The target is thioredoxin from Nonlabens, possibly a single domain of the full protein.

Target sequence: MSKFGELINTEKPVLLSFFTEWNEESQSMQDILKNVAATLGDQAKVIKINVDKNVELSNALRIKTLPTFILYKSGEMMWRQSGIQDGNALVTLLQQYS

Starting nanobody, numbered sequentially along the chain: QVQLQESGGGLVQAGGSLRLSCAASGIIVSPNILAWYRQTPGKQRERIAIIGSDGRTKYVDSVKGRFTISRDDAKNTMYLQMNSLIPEDTAVYYCNLMATIDFIERDFWGRGTQVTVSS

In silico complex, binder last:
């Protein structure tokens, strides 16, 4: 099983947030994502993926704009959206898949 | 074991200069993003400068034009050149290495070095 496969192949929902240090919109999500993770605790995983350090994965997933969010559950992509997201909306989404 | 050790802090008069160094051991800096943070009492740690593996830099407005972050990957070290210091620059300065391990960002921190700027 690949390292990425191990990361997303869990019963808990896994929210991947693709970001770069050089883009203001993706940086604006940093504190929001910390709060989302804190709110959900053990119900979900919130994981940031730096596209500049994960070029092959980012290309394979066709990450074109940042930020981009992908929700996985049990290795299956359940939801994907680009652009800034509301923190409460992300909490509600992750709770639905918990 | 990853260790980051800052040096070069101290007391300096306003208008003066200091150069901070951060030496890394237990991890190679070259593929990683490096940053300097500072913290004043009662406030949260603030990232003031960042340098990517490709040499790209970014600064907060309060230090732009006065501070320069640099890296020497051969020496496994990064630097912060601080010019035109003002009393508001008084803080504990921390070096930070952002590594990606199995797709997950991991932060490593130095223990900090005090910089005090007298008027």
């Amino acid at each position: 099983m690949s390292k990425f496969g191990e990361l997303i192949n869990t019963e808990k929902p896994v929210l991947l947030s693709f970001f770069t240090e050089w883009n203001e919109e993706s940086q604006s999500m940093q504190d929001i994502l910390k709060n989302v993770a804190a709110t959900l605790g053990d119900q979900a995983k919130v994981i940031k993926i730096n596209v500049d350090k994960n070029v092959e994965l980012s290309n394979a997933l066709r990450i074109k704009t940042l930020p981009t969010f992908i929700l996985y559950k049990s290795g299956e992509m359940m939801w994907r959206q680009s652009g800034i997201q509301d923190g409460n909306a992300l909490v509600t989404l992750l709770q639905q898949y918990s | 074991q990853v260790q980051l050790q800052e040096s070069g802090g101290g007391l300096v008069q306003a208008g003066g200069s200091l150069r901070l160094s951060c030496a890394a051991s237990g991890i190679i800096v070259s593929p990683n993003i490096l940053a300097w943070y500072r913290q004043t009492p009662g406030k949260q740690r603030e990232r003031i400068a960042i340098i990517g593996s490709d040499g790209r830099t970014k600064y907060v407005d309060s230090v732009k034009g006065r501070f320069t972050i640099s890296r020497d990957d051969a020496k496994n070290t990064m630097y912060l050149q601080m010019n035109s210091l003002i009393p508001e620059d008084t803080a504990v300065y921390y070096c930070n290495l952002m590594a990606t391990i199995d797709f997950i960002e991991r932060d490593f921190w130095g223990r900090g070095t005090q910089v005090t700027v007298s008027s």

All structures and outcomes here were computed rather than measured, with each verdict on binding resting on how a predicted interface scored.

The first step, I33E in the nanobody's CDR1, scored below the starting design. I33 had rested against the target's K53, and with glutamate there the model could not settle on a binding pose. An acid beside a lysine looks attractive, but the target's E21 is also close, so repulsion or the loss of a nonpolar contact may have outweighed that appeal. The starting design remained the incumbent.

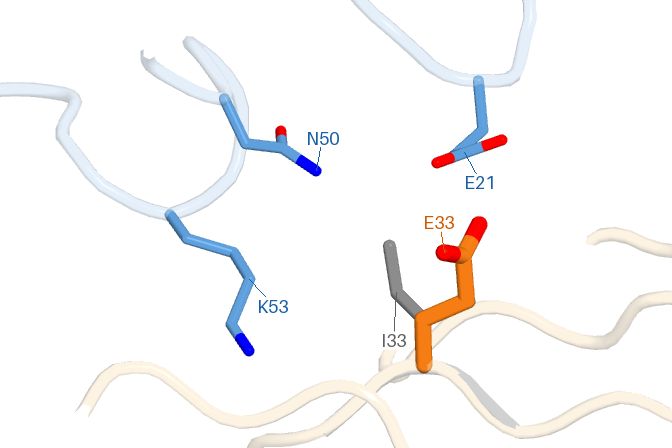
I33E laid onto the earlier pose near target E21, N50 and K53, with the old side chain in gray, the new one in orange and target residues in blue. Throughout, dashed lines are the polar contacts of just the one model drawn; only those that persist from model to model count as bonds in the text.

Next came I51T+F103L, a predicted loss. I51 in CDR2 had only grazed the target's W22, whereas F103 in CDR3 lay against target K3, F4, L7, N54 and L57, a largely nonpolar patch built mostly from helices. The variant had no reliable pose. Leucine may cover that patch less well than a flat ring, though the threonine could share the blame.

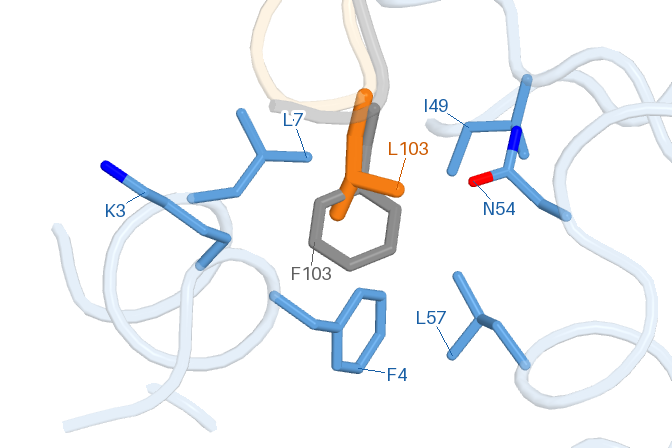
F103L with target K3, F4, L7, I49, N54 and L57.

I104W made the nanobody less likely to bind, by the model. This CDR3 isoleucine had made only glancing contact with I47, on a target strand. Tryptophan offers much more nonpolar surface, but the complex became uncertain, perhaps because so large a ring did not fit there.

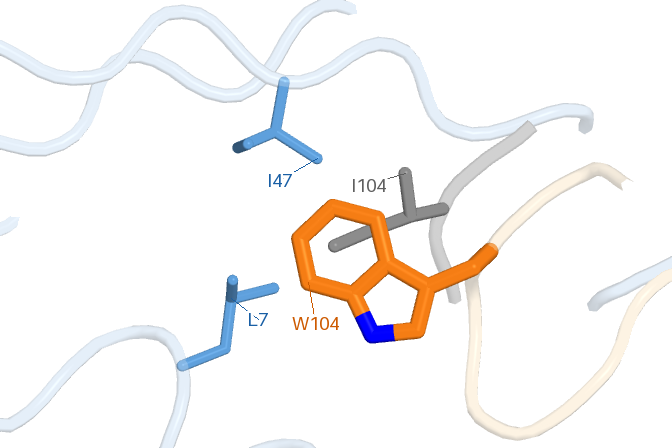
I104W beside target L7 and I47.

At the same position, I104L scored about level with the incumbent and was not kept. Leucine preserves the size and greasiness of isoleucine, which may be enough for a residue that only brushed target I47. Its pose was also uncertain, so the tie says little about how it would sit.

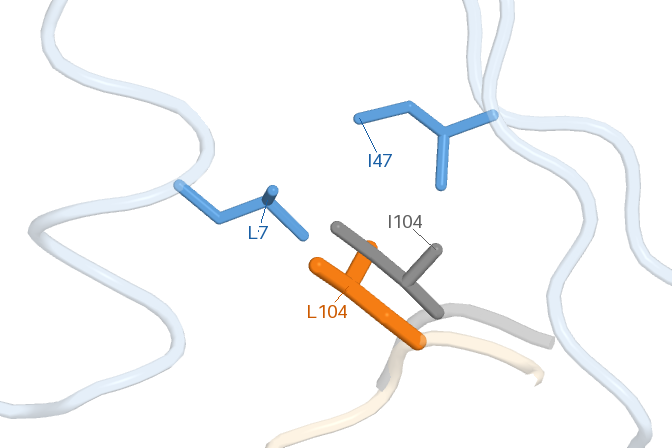
I104L beside target L7 and I47.

The CDR3 pair M98K+F103Y brought a large predicted gain and became the incumbent. M98 had made a backbone hydrogen bond to target K53, while K98 just reached target E21. Y103 stayed against target K3, F4 and L57 but eased away from L7 and N54. Elsewhere, the nanobody's P31 gained a backbone hydrogen bond to K53, and its E105 left target F19 and ended up near the like-charged E21.

A lysine might offset that cluster of negative charge, and tyrosine keeps an aromatic ring while adding a polar tip. The contacts do not clearly explain so large a gain, however, and neither replacement can take the credit alone.

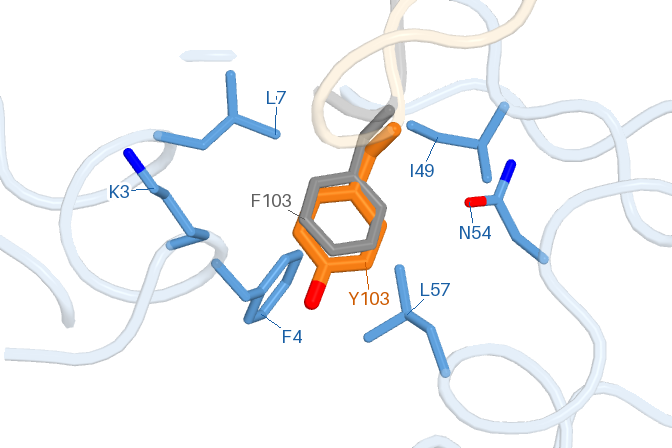
F103Y with target K3, F4, L7, I49, N54 and L57.

E105W, also in CDR3, scored far below the new incumbent. It removed the acid from beside target E21, and the tryptophan lay against the strand residues F19, K48 and N50, with a backbone-to-backbone hydrogen bond to K48. The nanobody's I33 and K98 also closed in on E21, and its I104 on I47. Against that, nanobody N32 lost its hydrogen bond to target K53, and K58 lost its bond to the E21 backbone. Those polar links may have been worth more than the added packing.

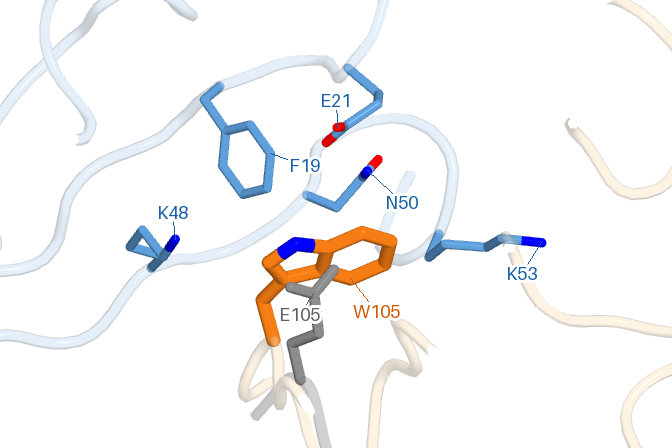
E105W among target F19, E21, K48, N50 and K53.

A large predicted loss followed with I50R in CDR2. I50 had nestled against E21 and W22 on a target loop, and the arginine variant could not be placed with confidence. Arginine could in principle pair with E21, but the nanobody's R47 was already positioned to do so. A long, charged side chain probably suited this spot less well than a compact nonpolar one.

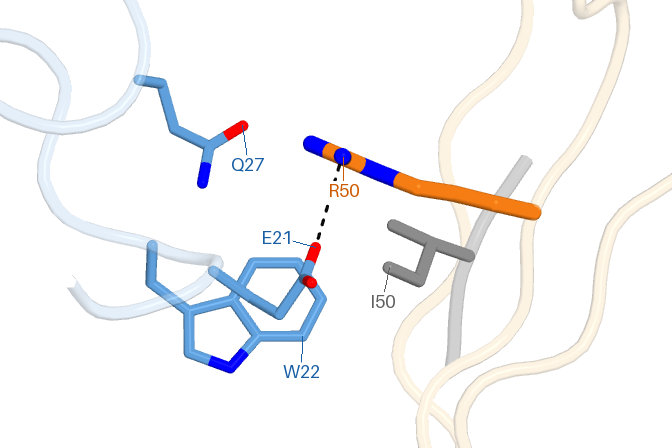
I50R near target E21, W22 and Q27.

With I50V+Y103F, the design was much less likely to bind, by the model. The shorter V50 kept target W22 but lost E21, and nanobody K58 lost its hydrogen bond to the E21 backbone. F103 held target K3, F4 and L57 and added N54, including a backbone hydrogen bond, while nanobody I33 and I104 gained contact with E21 and I47, respectively. Either a looser hold on the E21 loop or the missing hydroxyl could be responsible, so this pair does not isolate the value of tyrosine.

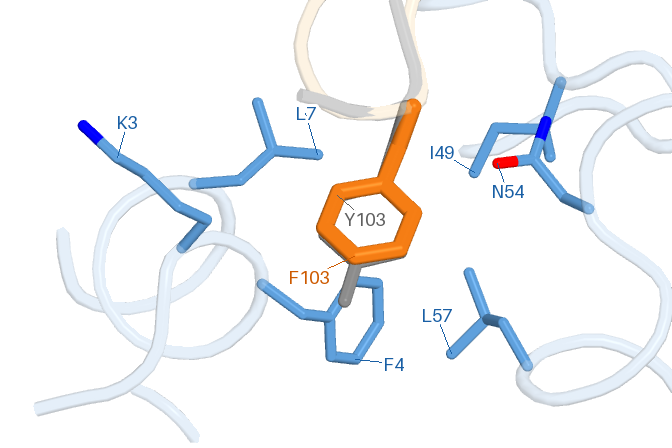
Y103F with target K3, F4, L7, I49, N54 and L57.

Y103W on its own scored far below the incumbent. Where tyrosine had sat against target K3, F4 and L57, tryptophan left the model without a dependable pose. Being aromatic was evidently not sufficient, and the wider double ring may be the wrong shape for this patch.

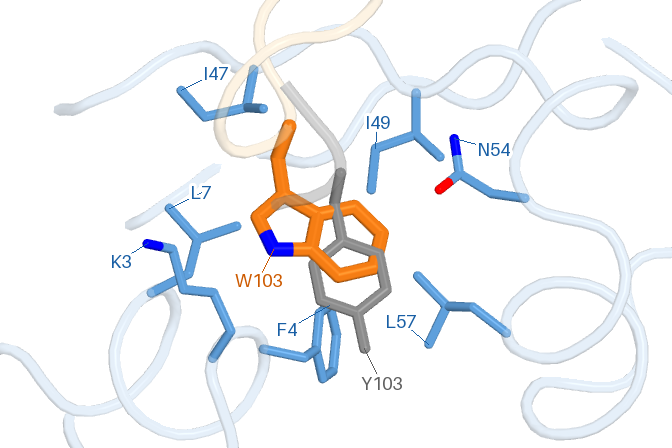
Y103W with target K3, F4, L7, I47, I49, N54 and L57.

The step to T100Q+Y103A was a heavy predicted loss. T100 in CDR3 had leaned on target K53, and glutamine put a longer side chain there, while alanine removed the ring that met K3, F4 and L57. No convincing complex emerged. Leaving the nonpolar patch uncovered is a plausible cause, but the two effects cannot be separated.

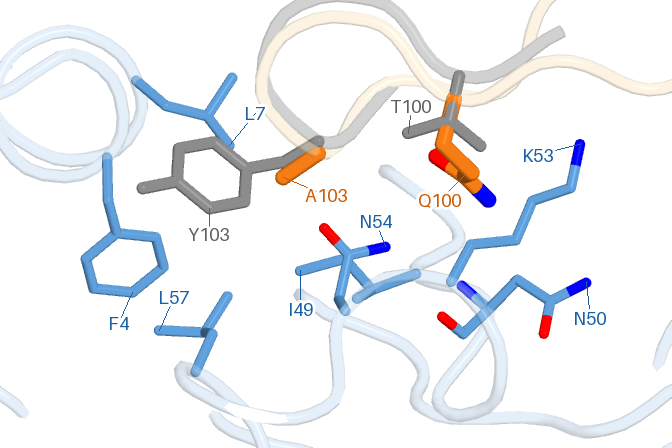
T100Q+Y103A with target F4, L7, N50, K53, N54 and L57.

N32Y+Y103I likewise fell far below the incumbent. N32 in CDR1 had hydrogen-bonded to target K53, and a bulky tyrosine would struggle to reproduce that geometry. Isoleucine at 103 stayed nonpolar but swapped a flat ring for a short, branched shape. With the pose unresolved, either change could have done the damage.

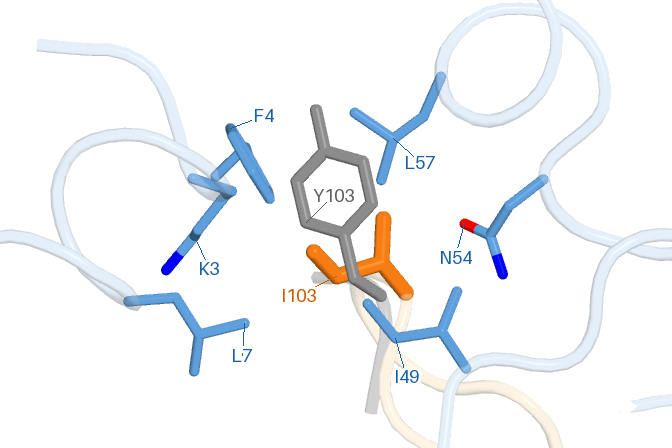
Y103I with target K3, F4, L7, I49, N54 and L57.

By the model, D102Q in CDR3 made binding less likely. The aspartate had only skimmed target K3, and glutamine made fuller contact with it. The replacement also removed a negative charge beside that lysine, which suggests that complementary charge counted for more here than added touching surface.

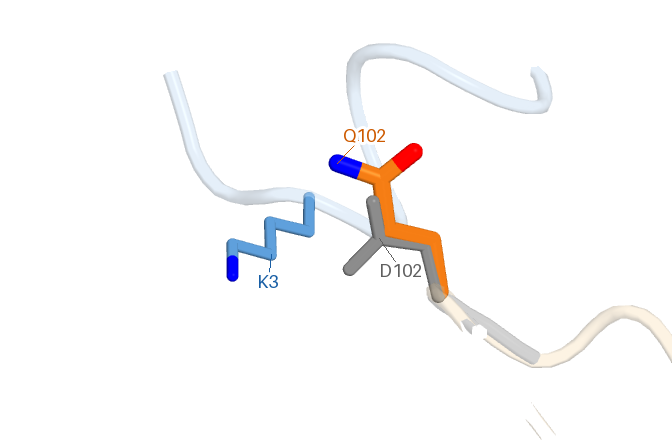
D102Q next to target K3.

T100S scored far above the incumbent and took its place. Serine kept the threonine's contact with target K53 and added a hydrogen bond to N54 on the same loop. Around it, nanobody K98 made a backbone hydrogen bond to K53, D102 settled against K3 and I104 against I47. E105 was no longer crowding target E21, and now lay along F19 and K48 with a salt bridge to K53.

Nanobody P31 and N32 gave up their hydrogen bonds to K53, so the hold on that lysine passed largely to CDR3. Serine is threonine minus a methyl group, and shedding that bulk probably let the hydroxyl, and the loop around it, seat better.

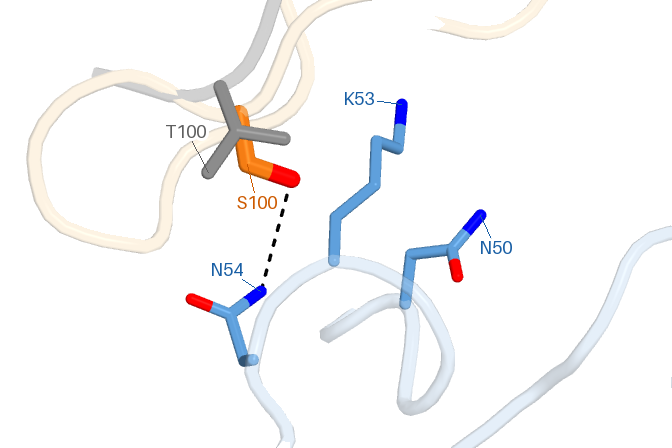
T100S with target N50, K53 and N54.

From this incumbent, Y103R produced a large predicted loss. Tyrosine had been spanning target K3, F4, N54 and L57. Arginine kept the last two and hydrogen-bonded to N54, but let go of K3 and F4. Nanobody S100 lost its own bond to N54, I104 left I47, and K58 lost the E21 backbone. The framework residue R47 gained hydrogen bonds to that backbone and to target Q27, apparently without making up the difference. A positive side chain seems a poor substitute for a ring beside a lysine and a phenylalanine.

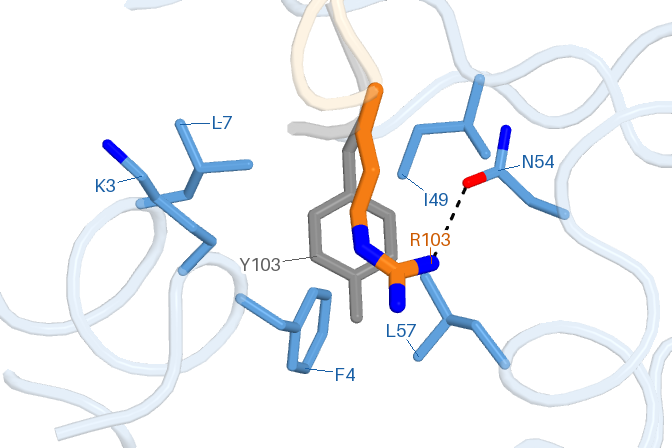
Y103R with target K3, F4, L7, I49, N54 and L57.

S100D left the design far less likely to bind, by the model. Locally it looked good, since aspartate kept the contact with target K53 and the hydrogen bond to N54 while adding a salt bridge to K53. However, nanobody I104 came off target I47, and E105 lost its packing against F19 and K48, forming a salt bridge with K48 but again approaching E21. The new acid may have competed with E105 for K53 and unsettled the rest of CDR3.

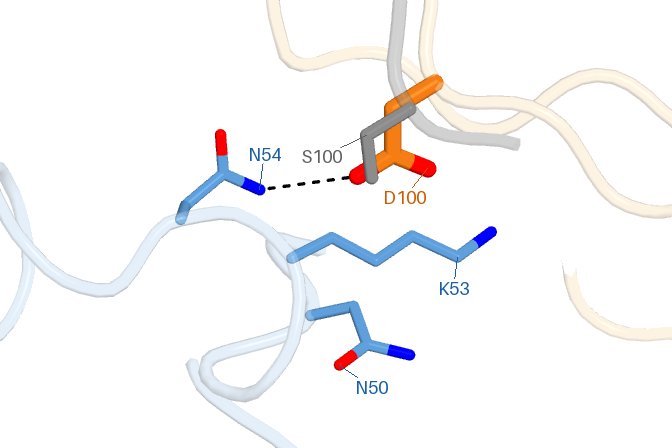
S100D with target N50, K53 and N54.

The combination I33H+E105L scored well below the incumbent, by a wide margin. I33 had been in light contact with target E21, N50 and K53, and histidine pressed more fully against E21 and W22. L105 kept target F19 but lost K48 and the salt bridge to K53. Nanobody K98 and K58 lost their hydrogen bonds to K53 and E21, respectively, and I104 left I47, although P31 regained K53 and K58 formed a salt bridge with target E24. The loss fits a useful role for the acid at 105, but the histidine may also have contributed.

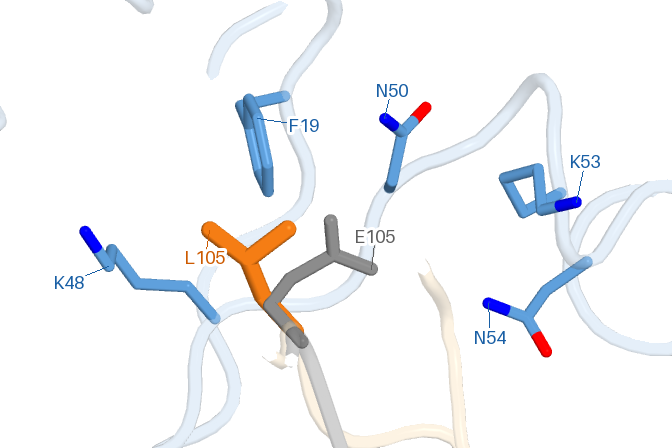
E105L among target F19, K48, N50, K53 and N54.

In CDR2, I50Y+R56L was a steep predicted loss. Both original residues had touched target W22, with I50 also meeting E21, and the variant yielded no trustworthy pose. Tyrosine may have crowded the loop, and leucine lacks the reach and positive charge with which arginine can lie along a tryptophan ring. Neither explanation was tested separately.

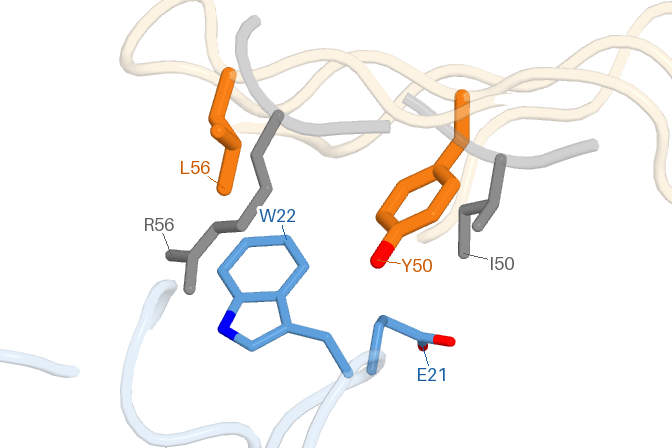
I50Y+R56L near target E21 and W22.

S100F+Y103D scored far below the incumbent, too. Phenylalanine removed the small hydroxyl that bonded to target N54, while aspartate put a short, charged group where the ring had covered K3, F4, N54 and L57. The model could not place the variant reliably. Both replacements reversed the character of their positions, and either might have been enough.

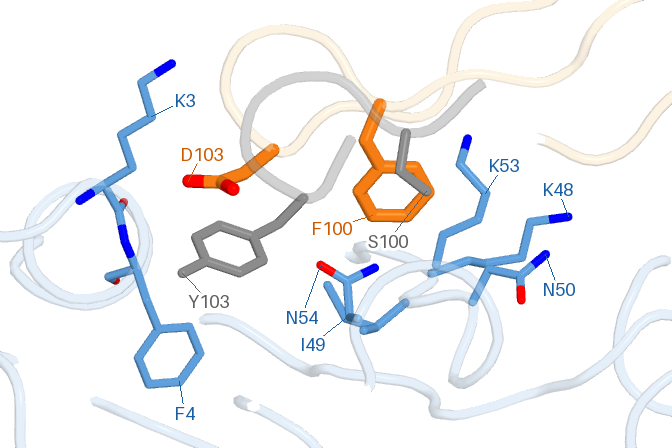
S100F+Y103D with target K3, F4, I49, N50, K53 and N54.

The best design overall carried M98K+T100S+F103Y, all in CDR3. It scored far above the start, and its predicted interface was confident.

Final sequence: QVQLQESGGGLVQAGGSLRLSCAASGIIVSPNILAWYRQTPGKQRERIAIIGSDGRTKYVDSVKGRFTISRDDAKNTMYLQMNSLIPEDTAVYYCNLKASIDYIERDFWGRGTQVTVSS

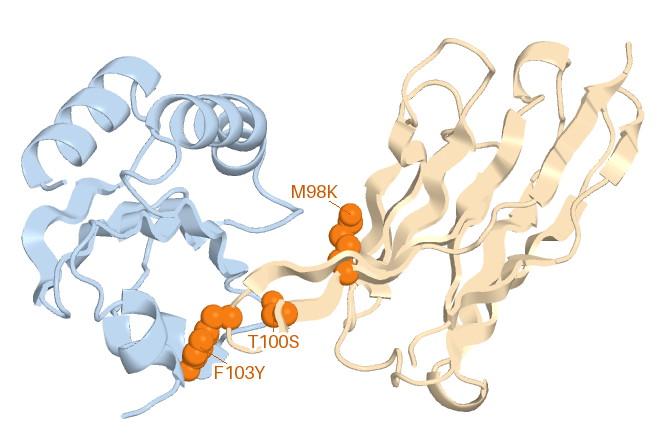
The whole final complex, with the target in pale blue, the nanobody in pale orange and the side chains that differ from the start as orange spheres.

Against this target, the predictions favor a CDR3 that combines a single aromatic ring with well-placed polar groups. Nanobody position 103 covers target K3, F4, N54 and L57, and the best design has tyrosine there, although that arrived together with K98, whose backbone bonds to target K53. Position 100 does best with a small, neutral serine that reaches target N54. Acids suit position 102, paired with target K3, and position 105, which lies along F19 and K48 and pairs with K53. A medium-sized aliphatic residue at 104 meets target I47.

On the target's E21 and W22 loop, the predictions favor keeping the nanobody's arrangement: I50 against both residues, R56 and K58 alongside W22, K58 bonded to the E21 backbone, and R47 in a salt bridge with E21. They disfavor tryptophan at 103, 104 or 105, arginine at 50 or 103, and an acid at 33 or 100. Several variants gained a contact and still scored lower, so a new interaction is best judged by what it displaces elsewhere in the modelled interface.